The target is a 4Fe-4S binding protein from an Archaeoglobi archaeon.

Target sequence: MRIYIRFSPKIVGNPIISKVILSTGAPINILRAKIDHSGGEMLLEVPDEFSERVVSEFRKCGVEIREVRTAVEHDRERCIDCGLCISICPTSVFSFSRDFMLELDEKRCVQCGICVSSCPHGALSLVRT

Starting nanobody, numbered sequentially along the chain: EVQLVESGGGLVQTGGSLRLSCTASGSNAFLGMMGWYRQVPGTQYELVAGIAYGGVTRYEDSVKGRFTISRDNAKNTLYLQMNSLKPEDTGMYYCAGRRPGYNELSWGQGTQVTVSS

Backbone model:
Amino acid sequence: MRIYIRFSPKIVGNPIISKVILSTGAPINILRAKIDHSGGEMLLEVPDEFSERVVSEFRKCGVEIREVRTAVEHDRERCIDCGLCISICPTSVFSFSRDFMLELDEKRCVQCGICVSSCPHGALSLVRT
Amino acid sequence: EVQLVESGGGLVQTGGSLRLSCTASGSNAFLGMMGWYRQVPGTQYELVAGIAYGGVTRYEDSVKGRFTISRDNAKNTLYLQMNSLKPEDTGMYYCAGRRPGYNELSWGQGTQVTVSS
């Protein structure tokens, strides 16, 4: 399960991630993080069996939290194989196969949306499940 | 339909260079991805290098740093500059491309590259 968390400057100095790991025993993976003096945001991956406990512990810490279930879809009929999405994706979601077919590694996607807004033929979309 | 015509193959000594060209022609000759495949005797076809319409490239590991793929979209022409050639590069080289929305590749007739020791 993937979750997005946001925390205010008031709590950014607290050991939130380590506290939640220690209290739940969950192997939490950090996929993306941005932290500065104005607060922070993170995209986390949590094993499904721990997800309810982890969410509960984050909420106790005053963290804004939501589940993320977005998938990137590719419409091959609209695609002209220009390769722009390969060039702009910061996490290498897109590649060409040996048969010149565009391949998507959706687990690399961090939902930045750059590929959707940039595709000249509207061949990409973010789909929430 | 699309016709692909290769040229530039030949016999060259180890360490030499060749430049392959491939021109696409015919009605609706737009190709999104284009590339070069090769077949050494007794093996299956393998991708050597590919290039997207927008210029994104992919290379077989064994040719990285020695081969350079490029395309001129205005001329519908694909190039492969092959430097530091080795006997292992010997084979029949085919130009290939895919029309957007199609699953099948269009193939050229091939051009022979022979690298002598």

Nothing here is measured: all structures and outcomes are computed predictions.

The binder's G32, in CDR1, grazes the target's I80 and D81. What does G32F do to the interaction?

It is predicted to loosen it. The mutant cannot be placed reliably on the target, perhaps because a ring needs room that glycine does not.

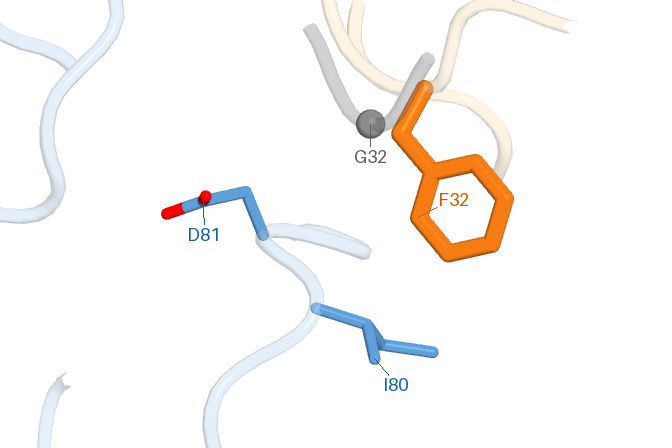
G32F beside target I80 and D81, with the old side chain gray, the new one orange and target residues blue. These views use one predicted model apiece and draw its polar contacts as dashes; some don't hold up in repeat predictions, and the text doesn't count them.

The binder's A52, in CDR2, rests against target F96. Should I worry about A52K?

Yes, binding is predicted to worsen. No dependable binding arrangement emerges, and a long, charged lysine probably fits poorly against the aromatic ring.

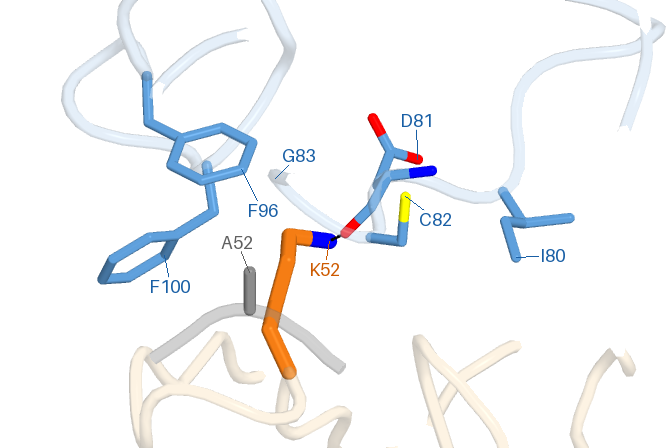
A52K with target D81, C82 and F96.

The binder's R58, in CDR2, hydrogen-bonds to the target's F96 backbone and lies against target R98, while N103, in CDR3, brushes target R76 and M101. Is R58M with N103T affinity-enhancing, affinity-reducing or neutral?

Affinity-enhancing, by prediction, and both changes are kept. M58 packs against target F96 and F100, while T103 makes no lasting contact. Trading repulsion between two arginines for hydrophobic packing plausibly helps, though neither change is tested alone.

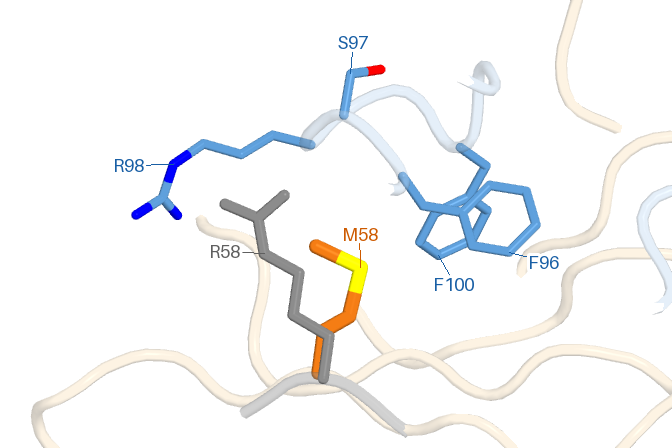
R58M with target F96, R98 and F100.

The binder's G35, in CDR1, and G50, in CDR2, both skim target F100. May I ask whether G35S with G50V is bad news?

Yes, very bad news for predicted binding, and the complex becomes uncertain. These glycines may leave space for the target's ring, which either new side chain could obstruct.

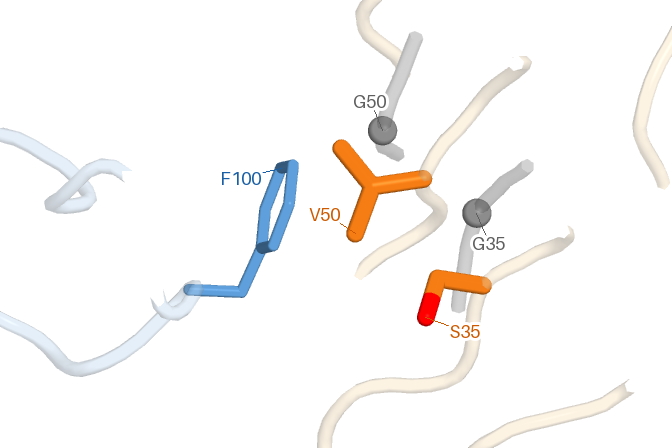
G35S and G50V with target F100.

The binder's M34, in CDR1, and A96, in CDR3, also lightly touch target F100. Relative to the best design so far, would M34Y with A96L be expected to raise or lower binding?

Lower it, most likely. Y34 remains marginal, L96 packs against F100, and binder R98 gains a hydrogen bond to the target's D99 backbone. However, binder F30 leaves target I80, and Y53 loses its backbone bond with target D81. The added bulk may shift the binder.

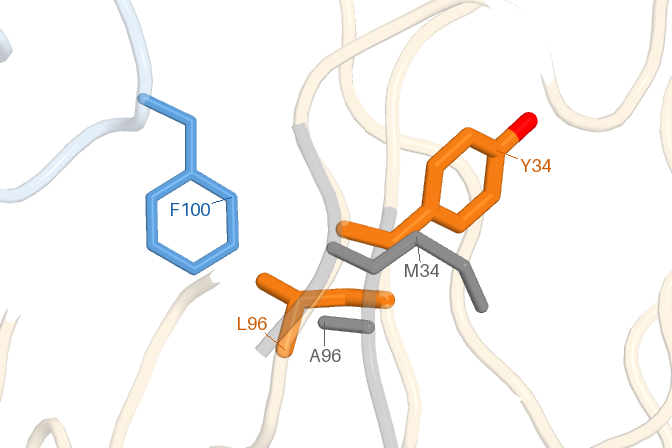
M34Y and A96L with target F100.

The binder's G32 sits at the edge of target I80 and D81, and Y53, in CDR2, shares a backbone hydrogen bond with D81. How does G32S with Y53L alter the interaction?

The predicted interaction is greatly diminished. S32 hydrogen-bonds to D81, but L53 lacks the backbone bond and only brushes I80, D81 and C82, while binder F30 comes off I80. The new bond apparently cannot offset these losses.

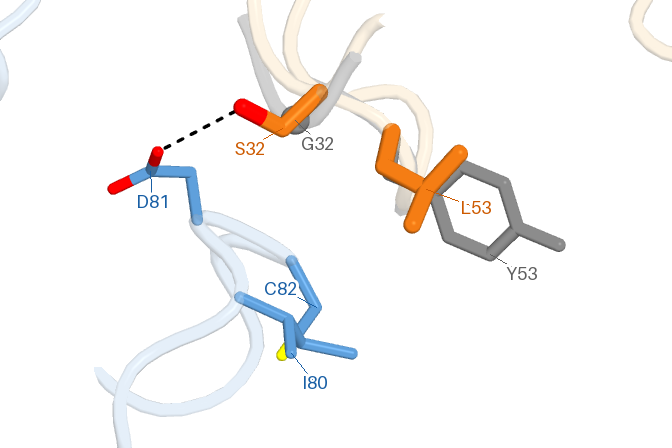
G32S and Y53L with target I80, D81 and C82.

The binder's G54, in CDR2, makes a backbone hydrogen bond with target C82. In CDR3, binder R98 forms a salt bridge with target D81 and contacts target F100 and M101, while P100 leans on target I80. What do G54I, R98S and P100G together do?

They tighten the modelled interaction, and all three are carried forward. I54 keeps the backbone bond and adds packing on target G83 and L84, S98 hydrogen-bonds to D81, and G100 lightly touches the target. Binder M33 and G101 gain backbone bonds with target D81 and C79, and Y102 settles on target R76. Binder A52, Y53 and V56 each lose a contact. A slimmer, more flexible CDR3 may fit more closely, but no single change can take the credit.

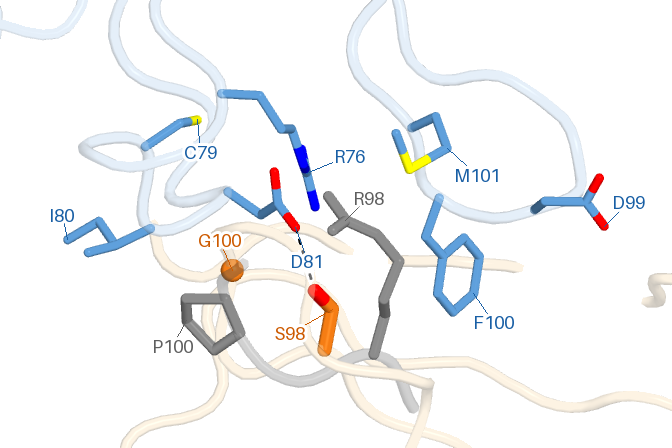
R98S and P100G with target R76, C79, I80, D81 and F100.

The binder's S98 hydrogen-bonds to target D81, and the G101 backbone bonds to target R76 and C79. Could S98Y with G101M wreck binding?

Yes, it is predicted to worsen sharply, with no trustworthy placement on the target. Either larger side chain could keep CDR3 from approaching closely.

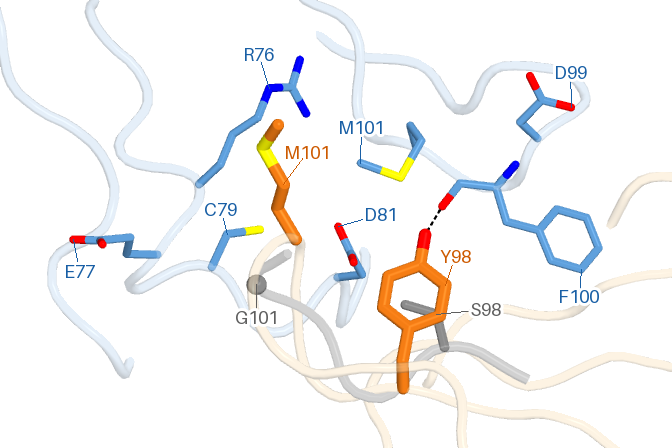
S98Y and G101M with target R76, C79 and D81.

The binder's I54 contacts target C82, G83 and L84, R99 grazes target I80, and G100 skims target R76 and C79 through D81. How would you classify I54M with R99Y and G100S?

Strongly affinity-reducing, as modelled. M54 retains the contacts of I54, Y99 finds no stable partner, and S100 just reaches target E77 and C79. Binder Y102 loses its packing on target R76 and E77, which suggests a disturbed CDR3.

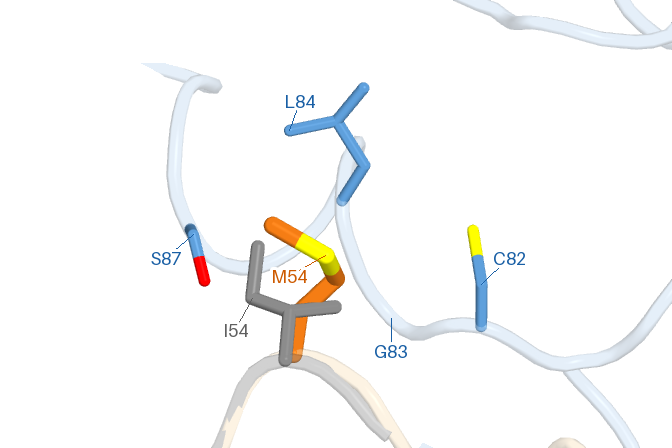
I54M with target C82, G83 and L84.

The binder's A52 now only brushes target D81 through G83 and F96, while S98 bonds to D81. Is A52T with S98R bad news?

Yes, predicted binding falls steeply. T52 hydrogen-bonds to the target's C82 backbone and packs against C82, G83 and F96. Binder R98 regains its salt bridge and contacts target D99, F100 and M101. Yet binder M33 loses its backbone bond with D81, and Y102 leaves target R76 and E77. The larger residues may gain their contacts by displacing others.

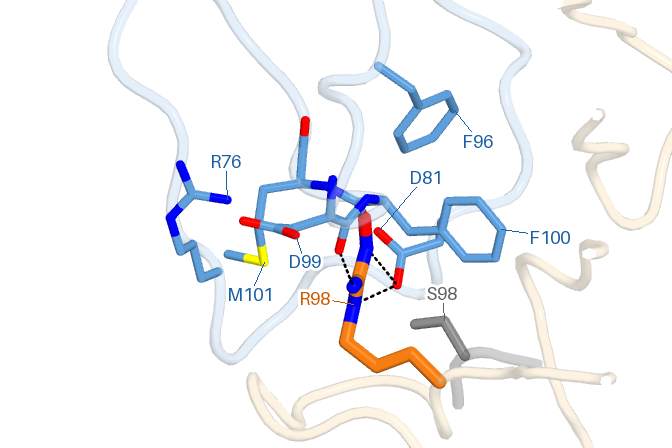
S98R with target D81, D99, F100 and M101.

The binder's G32 grazes target I80 through C82, and M58 rests on target F96. Would G32W with M58W be expected to raise or lower binding?

Lower it considerably. The mutant has no credible docked position, and either tryptophan could be too large for its site.

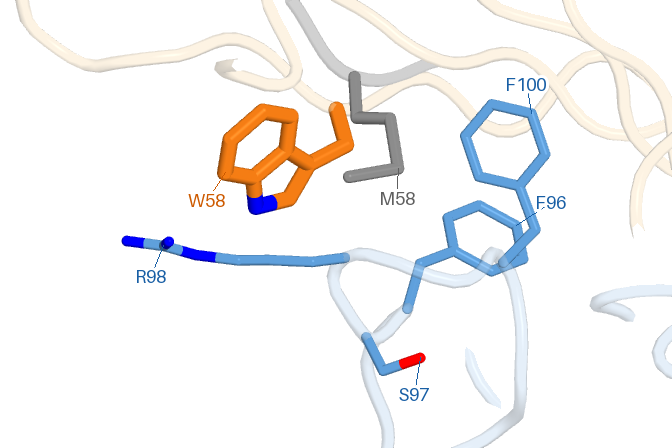
M58W with target F96, R98 and F100.

The binder's A96 makes only slight contact with target F100. How does A96G alter the interaction?

It is diminished in the prediction. G96 still grazes F100, and binder S98 now packs against that ring, so the contacts do not explain the decline.

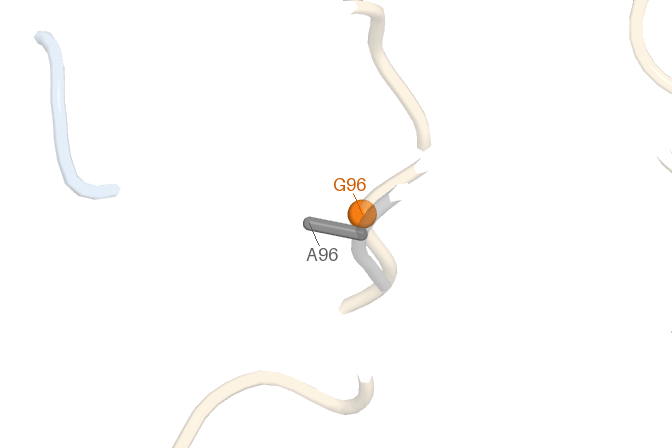
A96G, with no target residue near enough to be drawn.

The binder's G32 borders target I80 through C82, and L105, in CDR3, lies against target F100. What does G32I with L105I do?

It greatly loosens the predicted interaction, leaving the binder's placement unresolved. Every mutant replacing G32 has fared worse, suggesting a need for glycine's size or flexibility, though L105I may contribute.

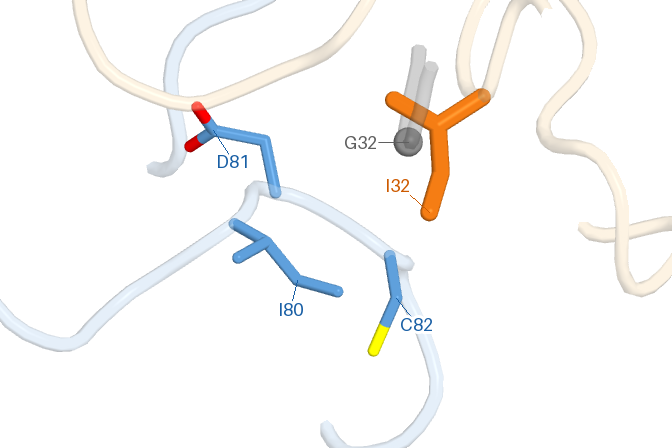
G32I with target I80, D81 and C82.

The binder's M58 packs against target F96. Should I worry about M58W on its own?

Yes, binding is predicted to be much weaker. W58 holds no consistent target contact, although binder S98 gains packing on target F100. The rigid ring system probably cannot settle where flexible methionine does.

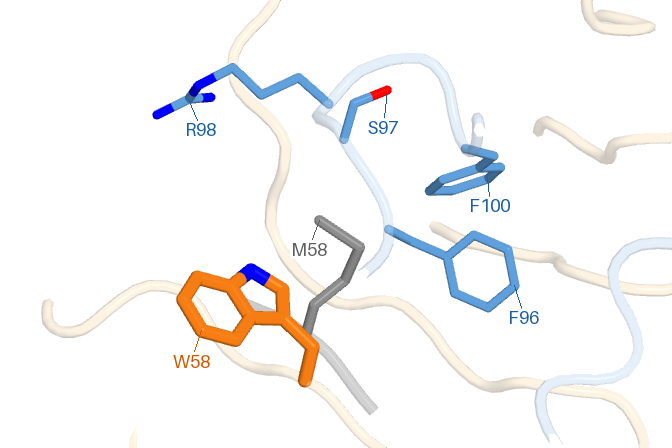
M58W with target F96, R98 and F100.

The binder's F30, in CDR1, packs against target I80. Is F30Y affinity-enhancing, affinity-reducing or neutral?

It is predicted to be affinity-enhancing, and it is kept. Y30 preserves the packing and adds a hydrogen bond to the I80 backbone, probably through its new hydroxyl.

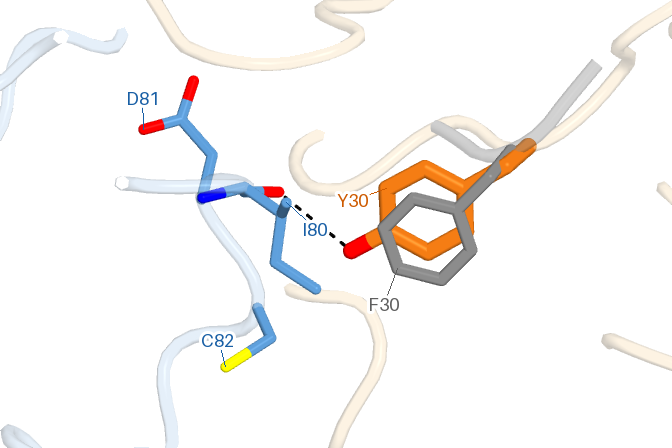
F30Y with target I80, D81 and C82.

The best design overall carries F30Y, G54I, R58M, R98S, P100G and N103T. Its predicted binding is far better than the starting nanobody's, with moderate confidence in the modelled interface.

Final sequence: EVQLVESGGGLVQTGGSLRLSCTASGSNAYLGMMGWYRQVPGTQYELVAGIAYIGVTMYEDSVKGRFTISRDNAKNTLYLQMNSLKPEDTGMYYCAGSRGGYTELSWGQGTQVTVSS

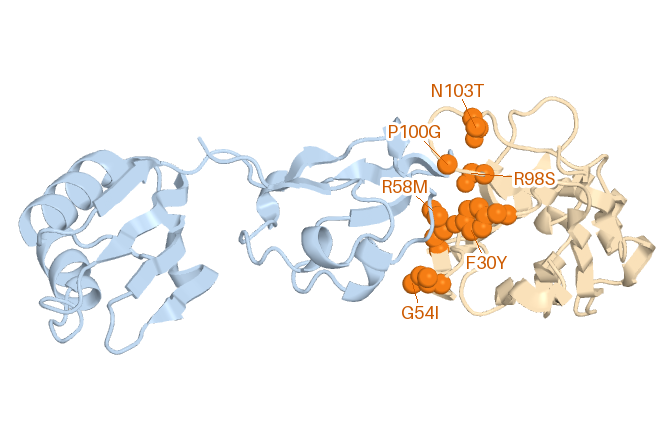
The final complex, with the target pale blue, the binder pale orange and changed side chains as orange spheres.

So what does this target want from a binder?

The predictions favor hydrogen bonds along the target's C79 to C82 loop, made by binder Y30, a small polar S98, and the backbones of M33, I54 and G101. They also favor hydrophobic side chains at binder M33, Y37, L47, M58 and L105 around target F96 and F100, and at I54 and V56 against target L84 and I86. Binder Y102 covers target R76 and E77, and target R98 pairs with the acidic binder E60.

They favor keeping glycine at binder positions 32, 35, 50, 100 and 101, and alanine at 52 and 96, though much of that evidence comes from combined changes. They argue against phenylalanine at 32, lysine at 52, tryptophan at 58, and larger side chains that gain local contacts while breaking backbone bonds elsewhere.